# A nanobody against a fungal kinesin light chain

The target is a kinesin light chain from Pleosporales fungi, possibly a single domain of it.

Target sequence: MLLEVLKKRKQILGEEHPDTISAMNNLANTLGDQGKLDESIAMLKNAYRKITVLLGNYHPHLKVVCANLTRRLLRRFAELFSQTPQDGEEELYQYTLSDFKQIFSSQHTSTILFTKLIADINAKTGLIK

Starting nanobody: QVQLQESGGGLVQAGGSLRLSCAASGTISNILYSGWYRQAPGKQREWVAGIFINDFLVYADFVKGRFTISRDNAKNTVFLQMNSLKPEDTAVYYCNRVIKGRYGLYIPWGKGTQVTVSS

The predicted pose of the binder on its target:
Amino acid sequence: MLLEVLKKRKQILGEEHPDTISAMNNLANTLGDQGKLDESIAMLKNAYRKITVLLGNYHPHLKVVCANLTRRLLRRFAELFSQTPQDGEEELYQYTLSDFKQIFSSQHTSTILFTKLIADINAKTGLIK
Amino acid sequence: QVQLQESGGGLVQAGGSLRLSCAASGTISNILYSGWYRQAPGKQREWVAGIFINDFLVYADFVKGRFTISRDNAKNTVFLQMNSLKPEDTAVYYCNRVIKGRYGLYIPWGKGTQVTVSS
């Protein structure tokens, strides 16, 4: 359904058209609602890259895609963190931080937000030791 | 050993509101994260919302502003305020916590509370 809409928009309008990018964001939202979180994140990464590279930093969709992508990365982190009881948390921190850095860079506000979350968790964990 | 008890579930009409509570028994320190989950019959358990030790809040996409997670540290209680409820929100709601214990992370779960939303 939504995947078929995206395919038709790619064929008719091209991959760089704003309506095609909007369809990618809408499909990613549906995938997230269905619990297909990795697929949702992959589609949002692609949309973010297309906006920043092909359409520019002031394109109206950039803020929406950035916010949706940041939320989905944080949602995936929260779900995995609640399932990672021993010795796995550092790998999870690095995996998620790597995603933020690759997508947004180290200086982006979303990457700084996640870095601060890790620091706060580690500070409390260190006090328990 | 920490035990979690959910409460506040029940039957409500679509559009209505419920407030779920997750109370912890026993002495608890250094709760790193508290989460709410739900499971409808025949479906996998799905994450709803979480609150980290630094009060950072994260919500599932289907929440769309309808639910708010909060906590009262003095009472060792976490809440889920659910507004604008829909029939598809019908499920057993569970809470958990991620606690730093002596031997690593400890993740207790509650036994759940039923939420039923009639059309």
């Amino acid at each position: 359904m939504l995947l078929e809409v995206l395919k038709k928009r790619k064929q008719i309008l091209g991959e760089e058209h704003p309506d095609t990018i909007s369809a990618m964001n809408n499909l990613a939202n549906t995938l997230g609602d269905q619990g297909k979180l990795d697929e949702s994140i992959a589609m949002l990464k692609n949309a973010y890259r297309k906006i920043t590279v092909l359409l520019g930093n002031y394109h109206p969709h950039l803020k929406v895609v950035c916010a949706n992508l940041t939320r989905r990365l944080l949602r995936r982190f929260a779900e995995l963190f609640s399932q990672t009881p021993q010795d796995g948390e550092e790998e999870l921190y690095q995996y998620t931080l790597s995603d933020f850095k690759q997508i947004f860079s180290s200086q982006h506000t979303s990457t700084i937000l996640f870095t601060k979350l890790i620091a706060d968790i580690n500070a409390k964990t260190g006090l328990i030791k | 050993q920490v035990q979690l008890q959910e409460s506040g579930g029940g039957l409500v009409q679509a559009g209505g509101s419920l407030r779920l509570s997750c109370a912890a028994s026993g002495t608890i320190s250094n709760i790193l994260y508290s989460g709410w989950y739900r499971q409808a019959p025949g479906k996998q358990r799905e994450w709803v919302a979480g609150i980290f030790i630094n009060d950072f809040l994260v919500y599932a996409d289907f929440v769309k502003g309808r639910f708010t997670i909060s906590r009262d540290n003095a009472k060792n209680t976490v809440f889920l305020q659910m507004n604008s409820l829909k029939p598809e929100d019908t499920a057993v709601y569970y809470c958990n916590r991620v606690i730093k214990g002596r031997y690593g992370l400890y993740i207790p779960w509650g036994k759940g509370t039923q939420v039923t939303v009639s059309s």

The site comprises helical surfaces around the target's Phe81 and Ile121, with a polar loop from Thr84 to Asp87 alongside. Numbering is sequential along each chain, not by an antibody scheme. None of these binders has been made or assayed, so every structure and binding effect is a prediction. Replacements are always in the binder, and each design is built on the incumbent, the best so far.

## CDR2 and its neighbouring loops

What Ile53 to Val does, in essence, is boost predicted binding. Ile53 rests against the target's Lys124, and the shorter valine touches Ile121 as well. It may settle more easily on this patch, though the contacts leave the reason uncertain. The design becomes the incumbent.

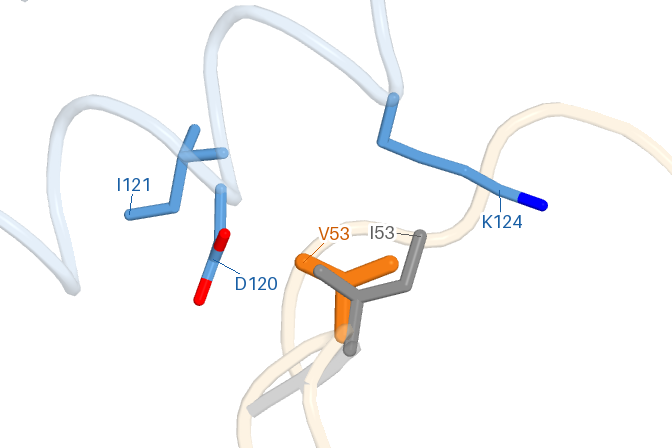
Ile53 to Val near the target's Asp120, Ile121 and Lys124, with the old side chain gray, the new one orange and target residues blue. Dashes in these pictures mark polar contacts in a single prediction; the text follows the consensus of the predictions, so the two can differ.

One would expect the design combining Phe52 to Asn, Tyr59 to Asp and Gly104 to Val to bind far more weakly than the incumbent. No reliable complex emerges. Phe52 lies among the target's Phe77, Ala78, Phe81, Leu117 and Ile121, a nonpolar surface that a small amide would cover poorly. The other positions have little contact, but cannot be cleared of blame.

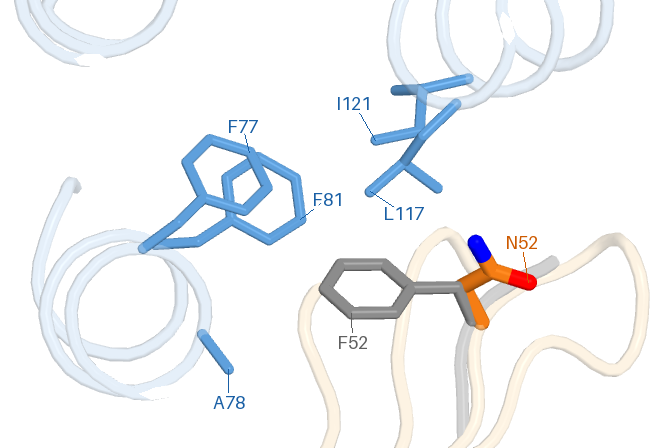
Phe52 to Asn, overlaid on the incumbent's pose, among the target's Phe77, Ala78, Phe81, Leu117 and Ile121.

The verdict on Asn30 to His, Val53 back to Ile and Leu105 to Asn is improved predicted binding. Leu105 leans on the target's Pro85 and Glu89; asparagine keeps Pro85 while hydrogen-bonding to Glu89 and the Thr84 backbone. The binder's Lys100 also gains a salt bridge to the target's Asp87. His30 only grazes the target, and Ile53 keeps valine's partners. An amide plausibly suits the polar loop, although its contribution is not isolated. All three replacements carry forward.

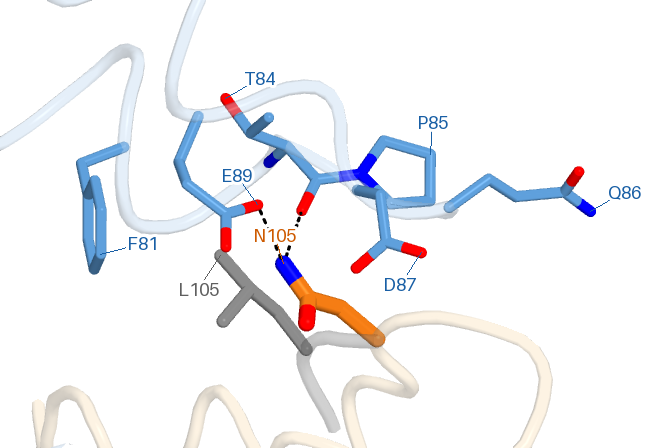
Leu105 to Asn beside the target's Thr84, Pro85, Asp87 and Glu89.

With His30 back to Asn and Phe56 to Leu, the modelled hold on the target is looser than the incumbent's. Asn30 touches the target's Ile128, while Leu56 keeps Leu74 but trades Leu117 for Leu113. The binder shifts, and its Phe52 leaves the target's Phe81 and Ile121, which may account for the loss.

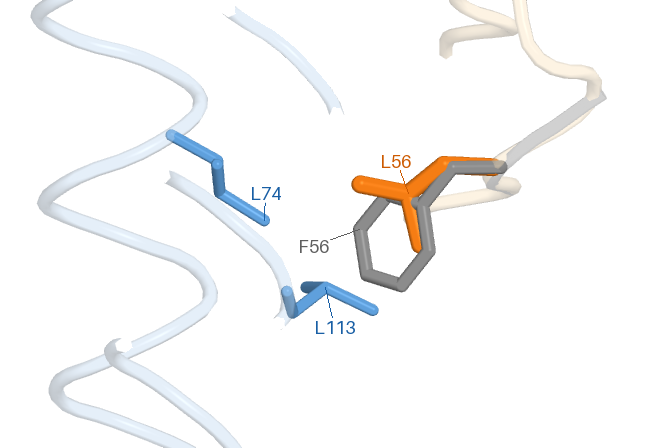
Phe56 to Leu near the target's Leu74 and Leu113, with the old binder overlaid on the new pose.

## The margins of the helical face

For predicted binding, Ile107 to Leu is very harmful. Ile107, in CDR3, sits against the target's Gln83, whereas the leucine design finds no convincing pose. Since these side chains are isomers, shape is the likely issue: isoleucine branches closer to the backbone.

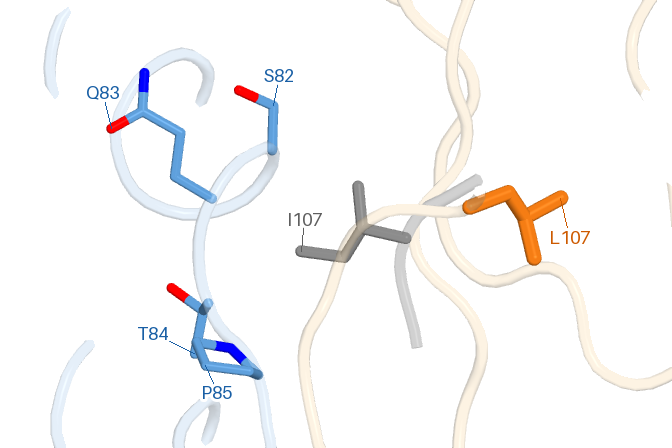
Ile107 to Leu, overlaid on the incumbent's pose, beside the target's Ser82 to Pro85.

Together, Phe56 to Ile and Tyr59 to Pro reduce computed binding. Ile56 keeps the target's Leu117 but exchanges Leu74 for Leu113, and position 59 remains marginal. Again the binder moves and its Phe52 loses the target's Phe81 and Ile121. The ring at 56 may help set the binder's position, though proline could also distort its strand.

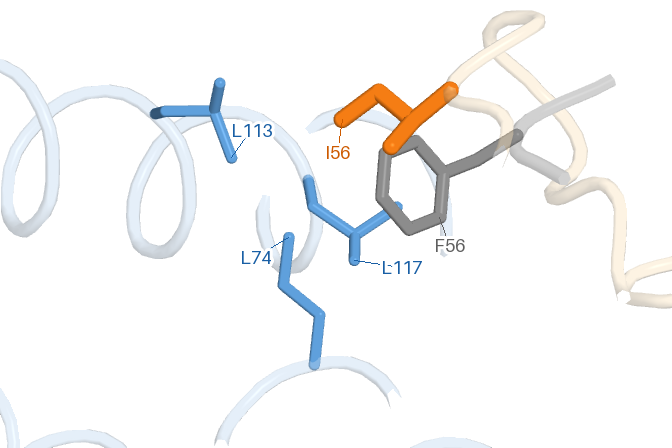
Phe56 to Ile among the target's Leu74, Leu113 and Leu117.

The design with Leu32 to Ile and Asp55 to Gly is expected to bind far more tightly than the incumbent. Ile32 touches the same target residues as leucine, Phe81 and Thr125, and neither residue at 55 makes lasting contact. Elsewhere, the binder's Tyr37 gains packing on Ser82 and a hydrogen bond to Gln83, and its Asn54 bonds to Asp120, although Asn105 releases the Thr84 backbone. Glycine may ease the CDR2 turn, or isoleucine may seat CDR1 better. Both are retained in the new incumbent.

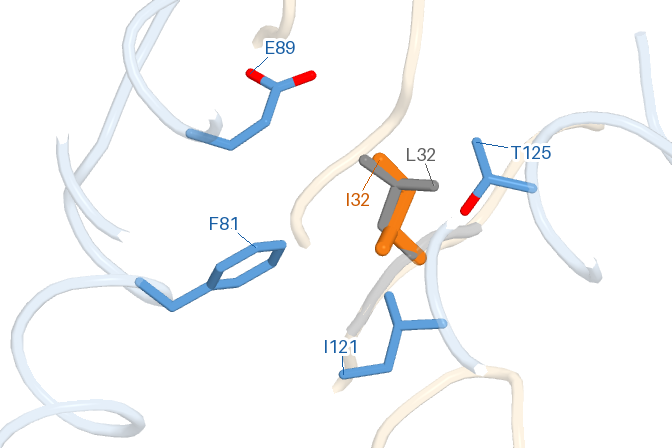
Leu32 to Ile near the target's Phe81, Glu89, Ile121 and Thr125.

The upshot of Ile32 to Thr with Phe56 to Tyr is much poorer predicted binding. Thr32 abandons the target's Phe81 and Thr125 for Ile121, and Tyr56 swaps Leu117 for Leu113. The binder's Tyr37 loses its bond to Gln83. Each replacement brings a hydroxyl to a largely nonpolar surface, which probably makes burial costlier.

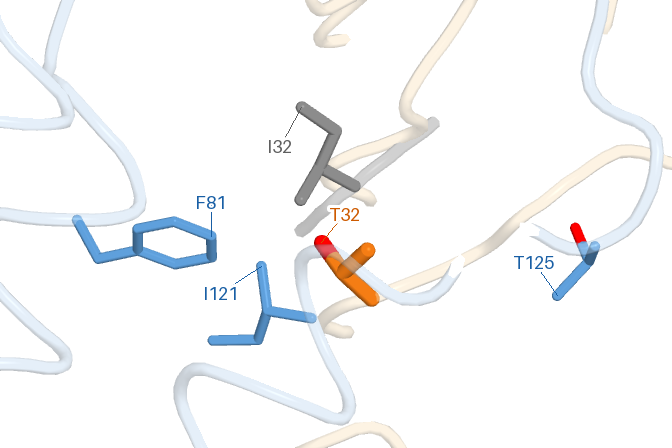
Ile32 to Thr near the target's Phe81, Ile121 and Thr125.

## CDR3 and the target's polar loop

Given Phe56 to Asp, Val98 to Leu and Asn105 to Lys, the predicted grip is far looser than the incumbent's. The complex cannot be placed reliably. Aspartate would put charge against the target's leucines, leucine could crowd Val98's place on Phe81 and Ser82, and lysine cannot reproduce the amide of Asn105, which now bonds to Glu89 and the Gln86 backbone. Any of these might be responsible.

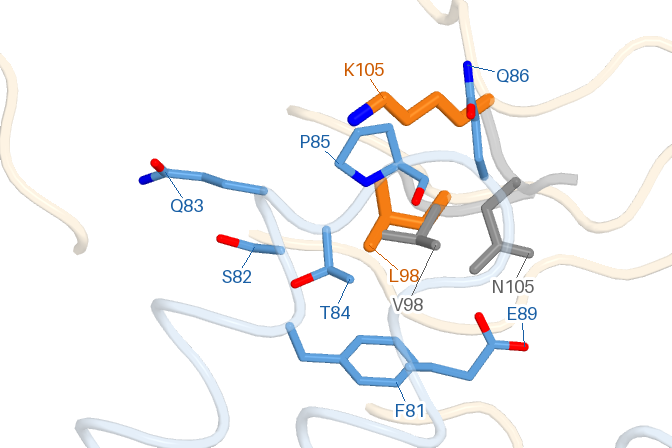
Asn105 to Lys and Val98 to Leu, overlaid on the incumbent's pose, along the target's Phe81 to Gln86 and Glu89.

Arg102 to Ser with Gly104 to Ile is strongly detrimental to modelled binding. No dependable pose results. Arg102 has no stable partner and Gly104 merely brushes the target's Gln86 and Asp87, so contacts explain little; the shape of CDR3 may be at stake.

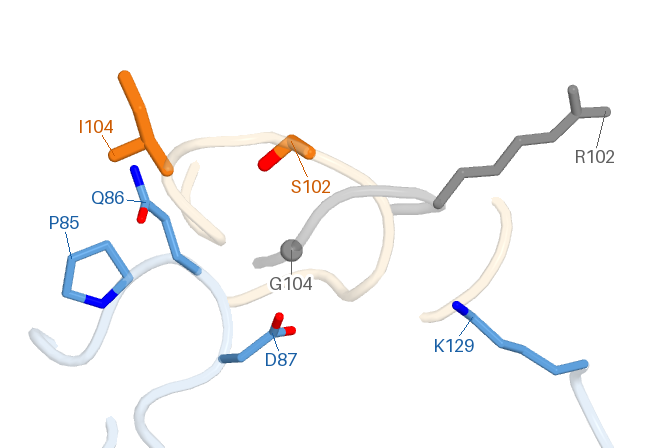
Gly104 to Ile and Arg102 to Ser, overlaid on the incumbent's pose, near the target's Pro85, Gln86, Asp87 and Lys129.

What Gly104 to Glu does is sharply reduce predicted binding. Its backbone gains a hydrogen bond to the target's Gln86, but the binder's Tyr37 loses Gln83 and its Phe52 loses Ile121. Repulsion from the target's Asp87 is possible, yet designs with valine or isoleucine here also fare badly. A need for glycine's smallness or backbone freedom would fit all three.

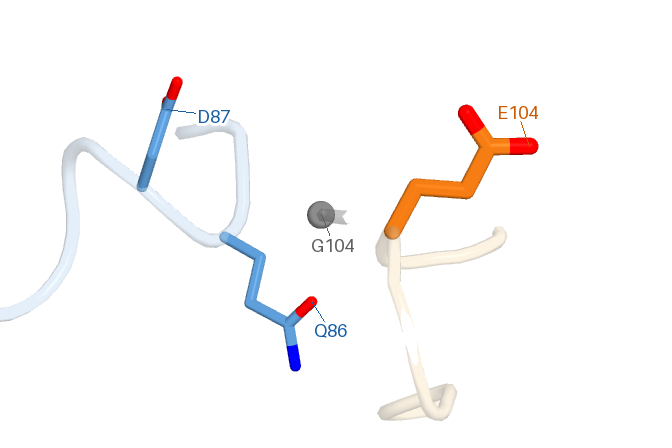
Gly104 to Glu beside the target's Gln86 and Asp87.

## The centre of the interface and its rim

One would expect Ile53 to Tyr with Val58 to Ile to give far weaker binding than the incumbent's. Tyr53 hydrogen-bonds to the target's Lys124 but gives up Ile121, while Ile58 moves from Arg75 and Ala78 to Arg71. The pose shifts, pulling the binder's Tyr33 off Phe81. The added bulk seems to cost more than the new bond repays.

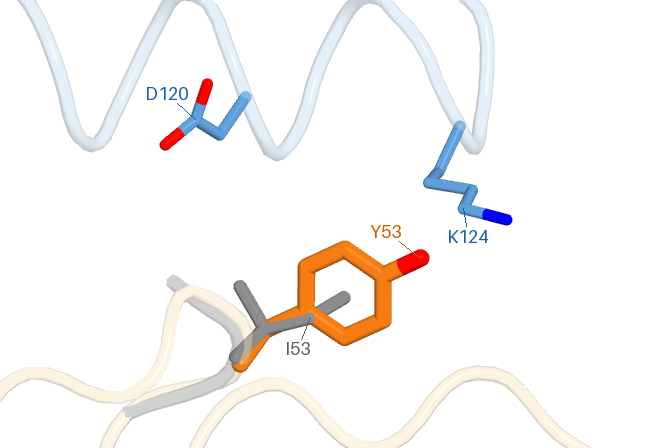
Ile53 to Tyr near the target's Asp120 and Lys124, with the old binder overlaid on the new pose.

The net result of Val98 to Leu and Ile107 to Val is much poorer computed binding. Leu98 keeps the target's Ser82 but loses Phe81, and Val107 no longer holds isoleucine's contacts with Gln83, Thr84 and Pro85. The binder shifts, and its Tyr33 leaves Phe81 and Ser82. Taken with the earlier leucine at 107, this suggests that both length and branching matter there.

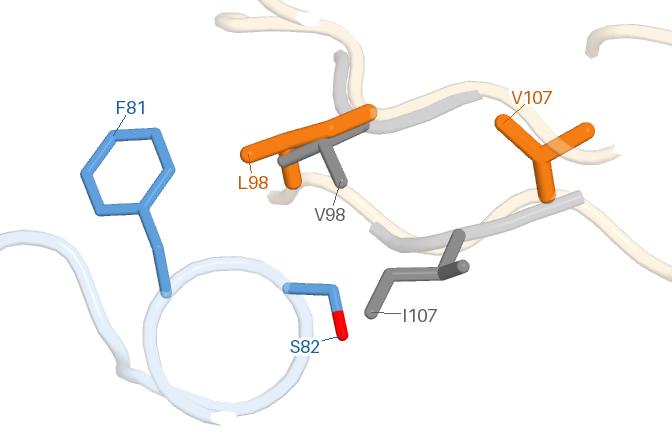
Val98 to Leu and Ile107 to Val near the target's Phe81 and Ser82, with the old binder overlaid on the new pose.

With Asn54 to Ile and Val98 to Met, the predicted hold is far looser than the incumbent's. No credible complex forms in the model. Isoleucine cannot supply Asn54's hydrogen bond to the target's Asp120, and methionine, like leucine, may be too long for position 98.

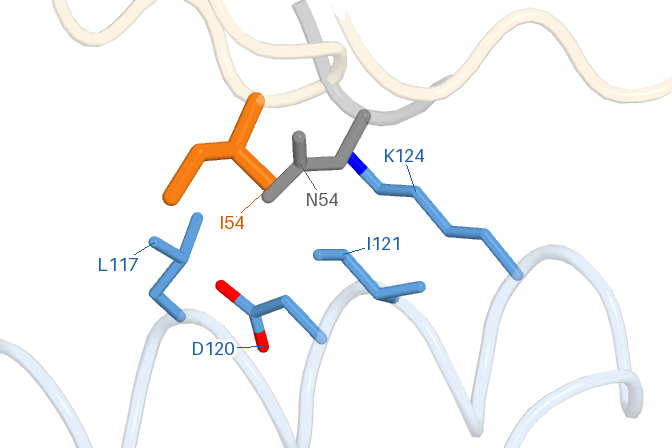
Asn54 to Ile, shown with the target's Leu117, Asp120, Ile121 and Lys124.

For modelled binding, Phe52 to Trp with Asn96 to Arg is severely harmful. The binder's placement becomes uncertain. Tryptophan may overfill the hollow lined by the target's Phe77, Ala78, Phe81 and Ile121, while the long arginine replaces a compact amide bonded to the Ser82 backbone.

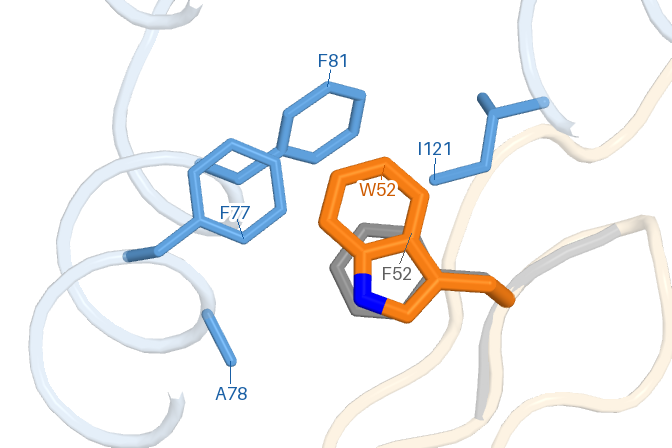
Phe52 to Trp, overlaid on the incumbent's pose, among the target's Phe77, Ala78, Phe81 and Ile121.

Gly101 to Gln lowers predicted binding. Neither residue has a persistent target contact, but the binder's Asn105 trades a backbone bond with Gln86 for bonds to the Thr84 and Pro85 backbone. The effect is presumably indirect, through the conformation of CDR3.

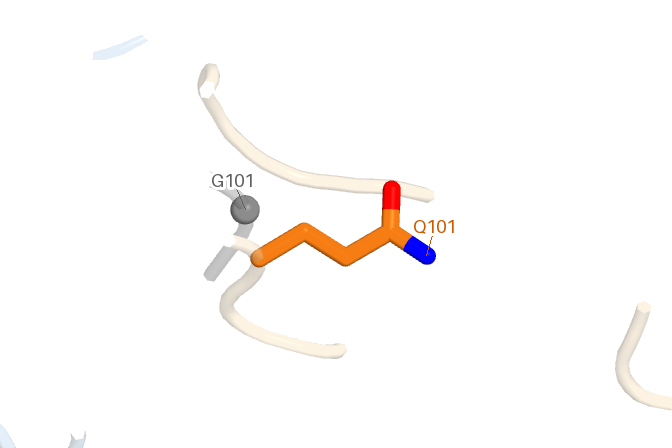
Gly101 to Gln, with no target residue close enough to be drawn.

The design carrying Ile32 to Met, Phe56 to Val and Val58 to Ile is expected to bind more weakly than the incumbent. Met32 keeps the target's Phe81 but trades Thr125 for Ile121. Val56 reaches only Leu113, and Ile58 spreads over Arg71, Leu74 and Arg75, leaving Ala78. As the binder shifts, its Tyr33 loses Phe81 and Ser82 and its Tyr37 loses the Ser82 bond, suggesting that hydrophobicity alone cannot preserve the fit.

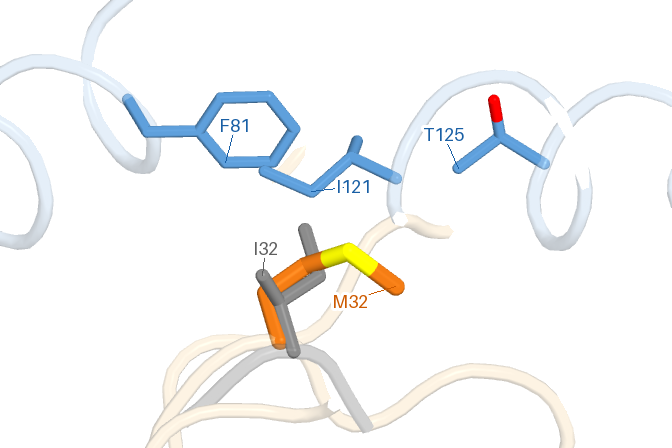
Ile32 to Met near the target's Phe81, Ile121 and Thr125, with the old binder overlaid on the new pose.

## The interface as a whole

The best design carries Asn30 to His, Leu32 to Ile, Asp55 to Gly and Leu105 to Asn. It is predicted to bind far better than the starting nanobody, with a confidently modelled interface.

Final sequence: QVQLQESGGGLVQAGGSLRLSCAASGTISHIIYSGWYRQAPGKQREWVAGIFINGFLVYADFVKGRFTISRDNAKNTVFLQMNSLKPEDTAVYYCNRVIKGRYGNYIPWGKGTQVTVSS

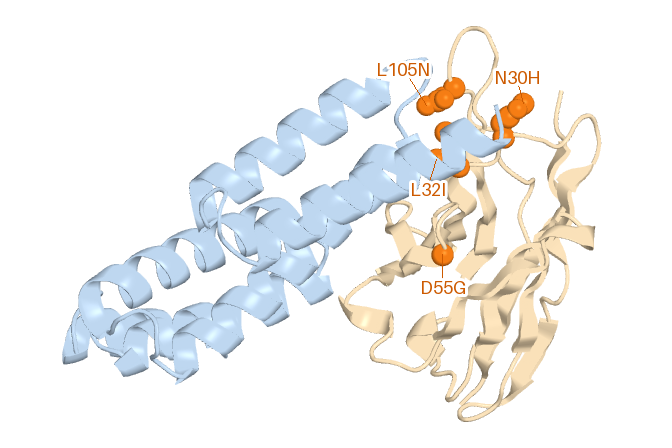
The final complex, with the target pale blue, the binder pale orange and the side chains that differ from the start as orange spheres.

The predictions favor a closely fitted nonpolar centre, with the binder's Ile32, Tyr33, Phe52 and Val98 surrounding the target's Phe81. Nearby, they favor Phe56 across the target's Leu74 and Leu117, compact aliphatic residues at 53 and 58, and Ile107 against the target's loop. The binder's Trp47 covers the target's Arg75, Ala78 and Glu79.

Around this centre, the favored design uses polar side chains. The binder's Asn54 bonds to Asp120, Tyr37 to Ser82 and Gln83, Asn96 to the Ser82 backbone, and Asn105 to Glu89 and the Gln86 backbone. Its Asp61 pairs with the target's Arg72 and Arg75, Lys64 with Asp33, and Lys100 with Glu89.

The predictions disfavor replacing the binder's Gly101, Gly104 or Ile107, each tried alone. Less certainly, because the replacements come in groups, they argue against polar groups on the nonpolar patches, losing the phenylalanine at 52 or 56, and extra bulk at 53, 58 or 98.